A nanobody against a DUF6922 domain protein

We start with a nanobody of 124 residues, set against a DUF6922 domain-containing protein from Chloroflexota. Everything said here about binding, structures and outcomes alike, comes from computational prediction rather than measurement.

Here is the target: MDTHLPESAYKYFWDINPAELDVAAHPRYVIERLLEYGDFPELRWLFARFSREEIVGALKRSRTLTLRSANFWSQIFDVSHRQVKCLSKRFQQTQNRIWQR

And here is the starting binder: QVQLQQSGGGLVQAGGSLRLSCAASGRSFSDYTMGWFRQAPGKEREFVGGINSYGGITTYADSVRGRFTISRDDAKATVYLQMNSLKPEDTAVYYCATLRRGYSITAVGGEHIWGQGTQVTVSS

Numbering runs straight along each chain, without an antibody scheme. The binder sits over a target loop that includes W14, D15, I16 and N17. From CDR2, N52 hydrogen-bonds to D15, T59 to the backbone of N17, and Y54 to E32 on a nearby helix. Y54 also rests against the target's Y29, while I57 lies across I16, H26 and Y29.

From CDR3, I105 makes a backbone-to-backbone hydrogen bond with W14, and L99 and R101 lean on that same tryptophan. T33 in CDR1 touches D15, and framework R65 forms a salt bridge with the target's E20. Each round mutates the best binder so far, which we call the template.

We begin with Y103W in the binder's CDR3, which is predicted to leave binding about as it is. The tyrosine only grazes the target's W14, and the larger ring does no more. The binder's R101 picks up the target's Y37, while L99 lets go of W14 and D15. We keep the starting template.

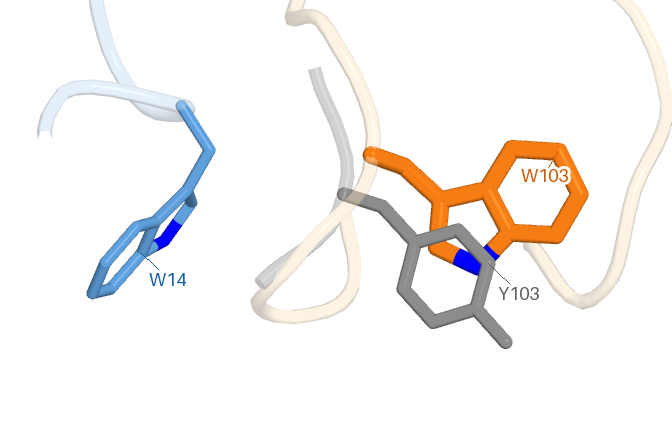
Y103W beside the target's W14, with the old side chain gray, the new one orange and target residues blue. Throughout, dashed lines are the polar contacts of just the one model drawn; the text follows the consensus of the predictions, so the two can differ.

Now the Y54E variant, in CDR2: it is expected to bind the target worse. No reliable pose emerges, so we can only reason from the template. Glutamate gives up the ring that lies on the target's Y29, and probably brings a negative charge up to E32, where the tyrosine had a hydrogen bond.

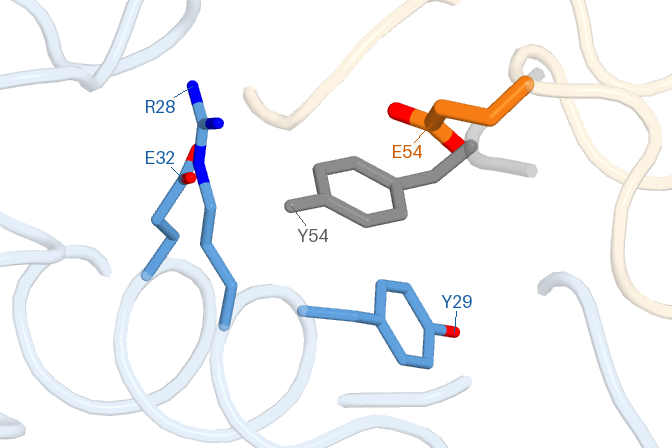
Y54E laid onto the template's pose, with the target's R28, Y29 and E32.

With Y54D applied, predicted binding is roughly maintained. Aspartate loses the hydrogen bond and sits near two like charges, the target's D15 and E32. But it still touches Y29 and finds a salt bridge with the target's R33, which may pay for those costs. So two acids can fare differently at one position. A tie leaves the template unchanged.

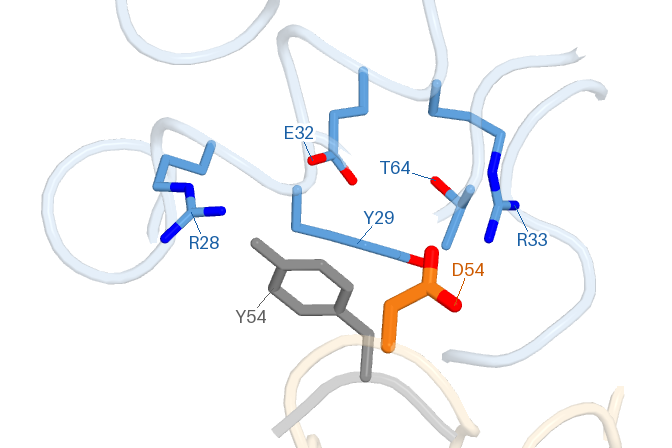
Y54D among the target's R28, Y29, E32, R33 and T64.

Next come Y54K and I57T together, and there is reason to expect much weaker binding. The model cannot place this variant with confidence. Both mutations remove side chains that cover the target's Y29, and threonine offers I16 and H26 less nonpolar surface than isoleucine does. We cannot divide the blame between them.

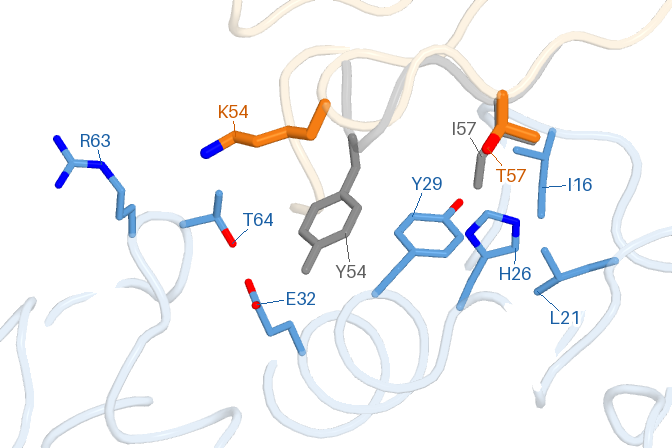
Y54K and I57T laid onto the template's pose, near target residues including I16, H26, Y29 and E32.

Y54H, on its own, greatly weakens predicted binding. Again there is no trustworthy pose. Histidine is aromatic, but it is shorter and more polar than tyrosine, and perhaps cannot both cover the target's Y29 and reach E32. Having a ring is apparently not enough.

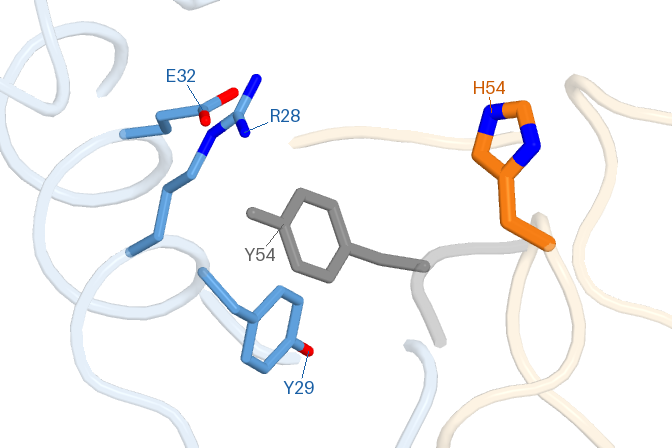
Y54H laid onto the template's pose, with the target's R28, Y29 and E32.

Take the variant with N52Q in CDR2 and R101L in CDR3: it is expected to bind far worse. Its placement is uncertain. In the template, N52 hydrogen-bonds to the target's D15, and glutamine's extra carbon could spoil that geometry. Leucine replaces the arginine that lies against W14. Either change, or both, could be responsible.

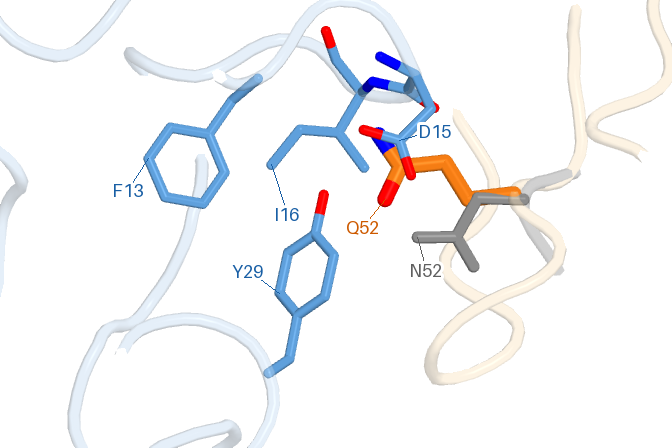
N52Q laid onto the template's pose, with the target's F13, D15, I16 and Y29.

With G55P applied in CDR2, modelled binding is greatly enhanced. Glycine has no side chain and makes no lasting contact here. The proline ring settles against the target's H26 and Y29, extending the patch that I57 already covers, although N52 loses its touch on I16. Proline also restricts the backbone, so it may hold the loop in a useful shape. This becomes our template.

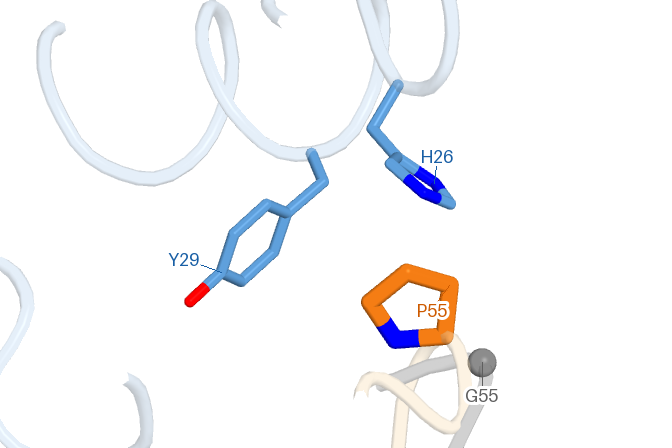
G55P with the target's H26 and Y29.

We then pair T59I in CDR2 with G102V in CDR3, and can expect binding to be much weaker. No dependable pose comes out. Isoleucine has no hydroxyl to continue threonine's hydrogen bond with the backbone of the target's N17. Valine puts a branched side chain where glycine just brushes W14. The lost bond is a plausible cause, but neither mutation is tested alone.

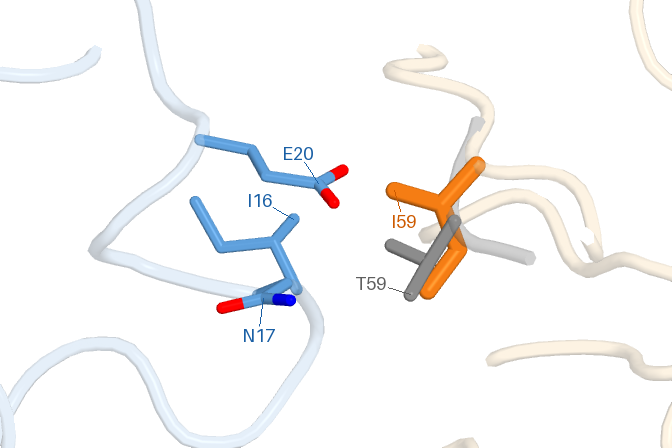
T59I with the target's I16, N17 and E20.

Y103G and S104R, both in the binder's CDR3, strengthen predicted binding. Position 103 skims the target's W14 with or without its ring. At 104, serine hardly reaches W14, whereas arginine lies against it, as a long, flat-tipped side chain often does with tryptophan. Elsewhere, T59 gains packing on N17, and the binder's R101 loses a hydrogen bond to the target's Y37. The credit belongs to the pair, and we carry both forward.

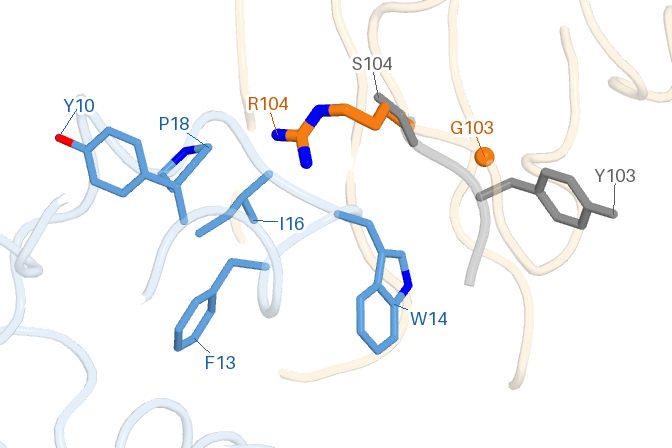
Y103G and S104R with the target's Y10, F13, W14, I16 and P18.

Now for the E111Y variant, also in CDR3: it is predicted to bind better. Neither glutamate nor tyrosine has a steady contact with the target, and the one gain is the binder's L99 resting on D15. The contacts don't really explain this result, though an indirect effect on the loop is possible. Y111 joins the template.

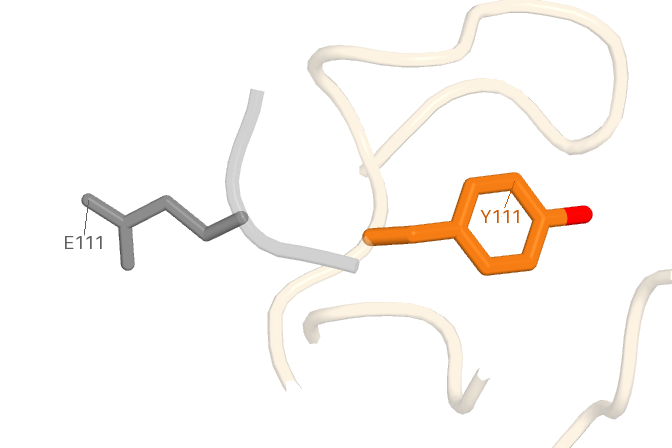
E111Y, with no target residue close enough to be drawn.

With Y54R applied, computed binding is sharply reduced. In this template, the tyrosine lies on the target's Y29 and T64 and hydrogen-bonds to E32. You might think arginine would pair with that glutamate, but it makes no salt bridge and only grazes Y29 and T64. The binder's R101 regains its bond to Y37, and its D62 is no longer near the like-charged E20, yet neither seems to compensate.

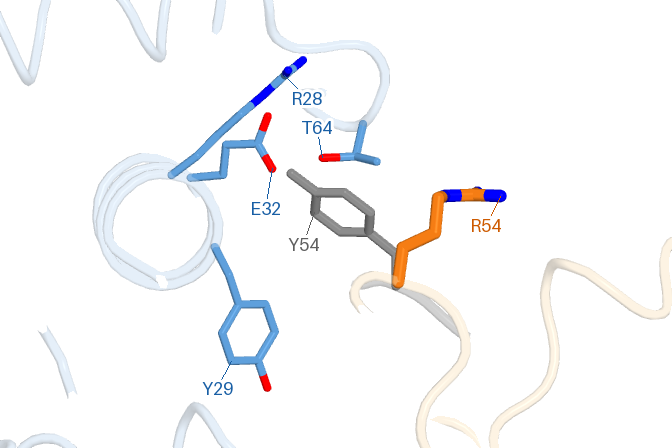
Y54R with the target's R28, Y29, E32 and T64.

There is reason to expect that R27S, in CDR1, makes binding neither stronger nor weaker. The binder's R27 sits near the target's own R101, two positive charges together, and serine removes that encounter without adding a contact. Meanwhile the binder's R101 bonds to Y37, Y54 slips off T64, and D62 parts from E20. The repulsion may simply cost little. R27 stays.

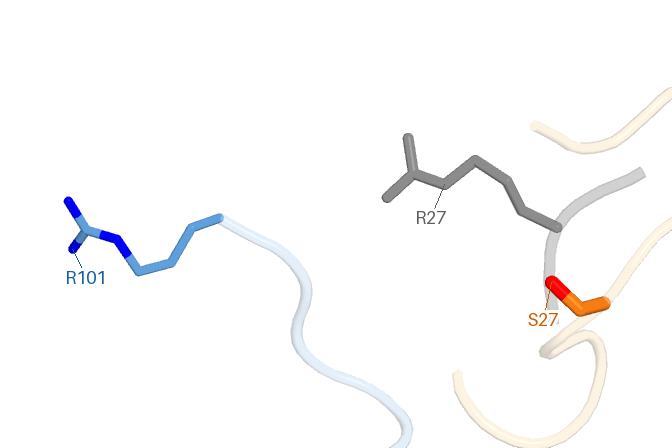
R27S with the target's R101.

G102Y and G103W in the binder leave predicted binding about where it is. Tyrosine at 102 now lies against the target's W14 and Y37, where glycine scarcely reached W14. Tryptophan at 103 remains at the fringe, and L99 loses D15. There is room for two large rings here, but added contact need not mean a better design, and we keep the glycines.

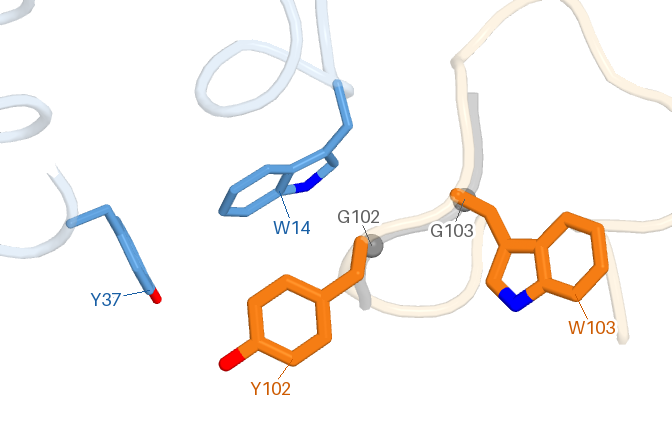
G102Y and G103W with the target's W14 and Y37.

Consider the Y54L variant: it is expected to bind worse. Leucine keeps only a glancing contact with the target's Y29, loses T64, and cannot hydrogen-bond to E32. Being hydrophobic does not appear to make up for the tyrosine's reach and hydroxyl.

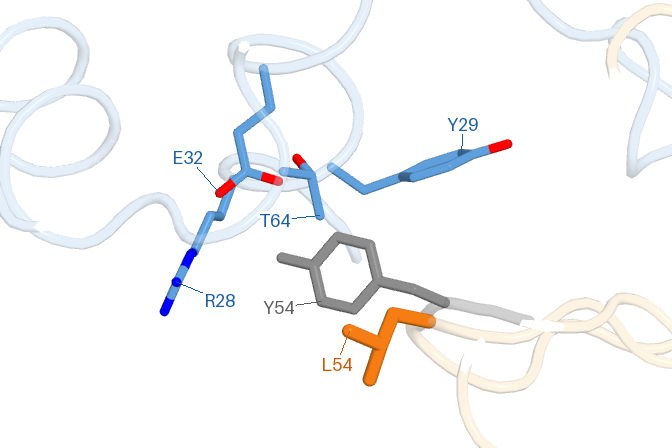
Y54L with the target's R28, Y29, E32 and T64.

With Y54I applied, binding is presumably reduced, going by the prediction. Isoleucine just brushes the target's Y29 and T64 and offers E32 nothing. Like leucine, it seems to lose both the packing and the polar partner, without finding a replacement as aspartate did in an earlier template.

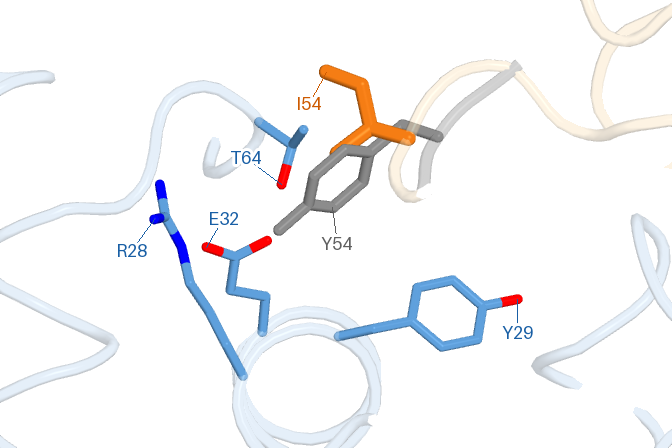
Y54I with the target's R28, Y29, E32 and T64.

We can expect N52D, in CDR2, to make binding much weaker. The shape hardly changes, and aspartate still touches the target's D15 and even I16. But the amide that donated a hydrogen bond to D15 is now a negative charge facing another. The binder's Y54 also loses its bond to E32 and its contact with T64, suggesting that the disturbance spreads along the loop.

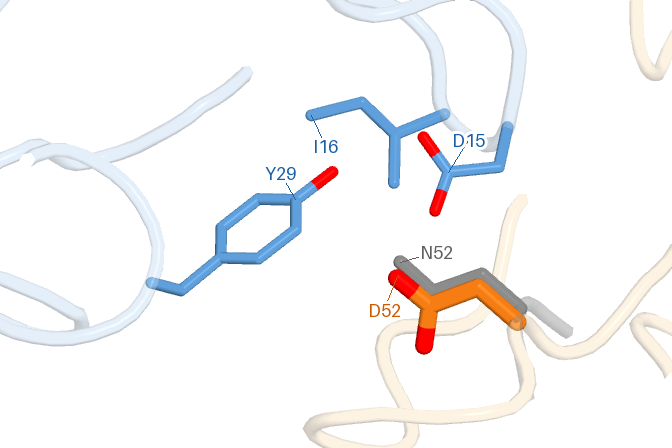
N52D with the target's D15, I16 and Y29.

R104S, which restores the binder's original serine, leaves predicted binding much the same. In this template the arginine only skims the target's Y10, K11, F13 and W14, and serine skims W14 alone. So arginine looks dispensable here. That hints that Y103G mattered more in the earlier pair, though the template has since gained Y111. We leave R104 in place.

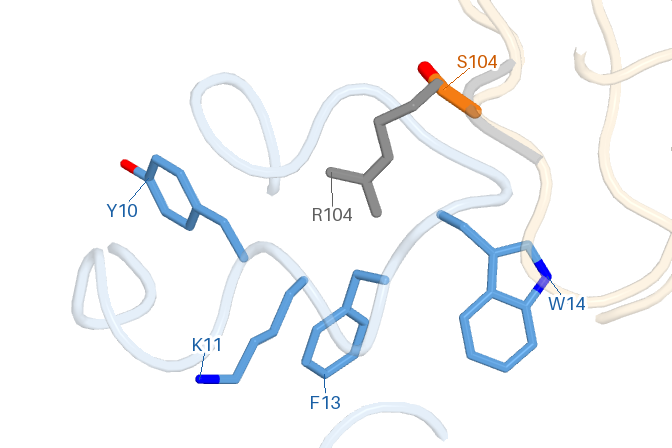
R104S with the target's Y10, K11, F13 and W14.

The best design overall carries G55P, Y103G, S104R and E111Y. It is predicted to bind far better than the starting nanobody, and its interface is modelled with confidence.

Here is its sequence: QVQLQQSGGGLVQAGGSLRLSCAASGRSFSDYTMGWFRQAPGKEREFVGGINSYPGITTYADSVRGRFTISRDDAKATVYLQMNSLKPEDTAVYYCATLRRGGRITAVGGYHIWGQGTQVTVSS

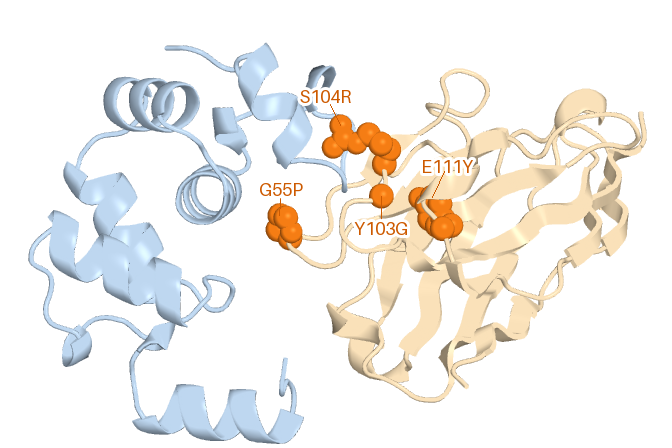
The final complex, with the target pale blue, the binder pale orange and the side chains that differ from the start as orange spheres.

So what does this target want? The predictions favor a binder whose CDR2 covers the target's H26 and Y29 with snug, largely nonpolar side chains: proline at 55, isoleucine at 57 and tyrosine at 54, whose hydroxyl can also reach E32. Along the target's loop, they favor a short, neutral hydrogen-bond donor at binder position 52, facing D15. The best design also keeps T59 bonded to the backbone of N17, I105 paired with W14, and R65 bridging to E20, though none of those is tested alone.

CDR3 positions 102 to 104 appear more forgiving, and tyrosine is favored over glutamate at 111 for reasons the contacts leave open. The predictions argue against a negative charge at 52, and against arginine, histidine, glutamate, leucine or isoleucine at 54. Of the replacements tried there, only aspartate holds level, probably because it finds a partner of its own in the target's R33.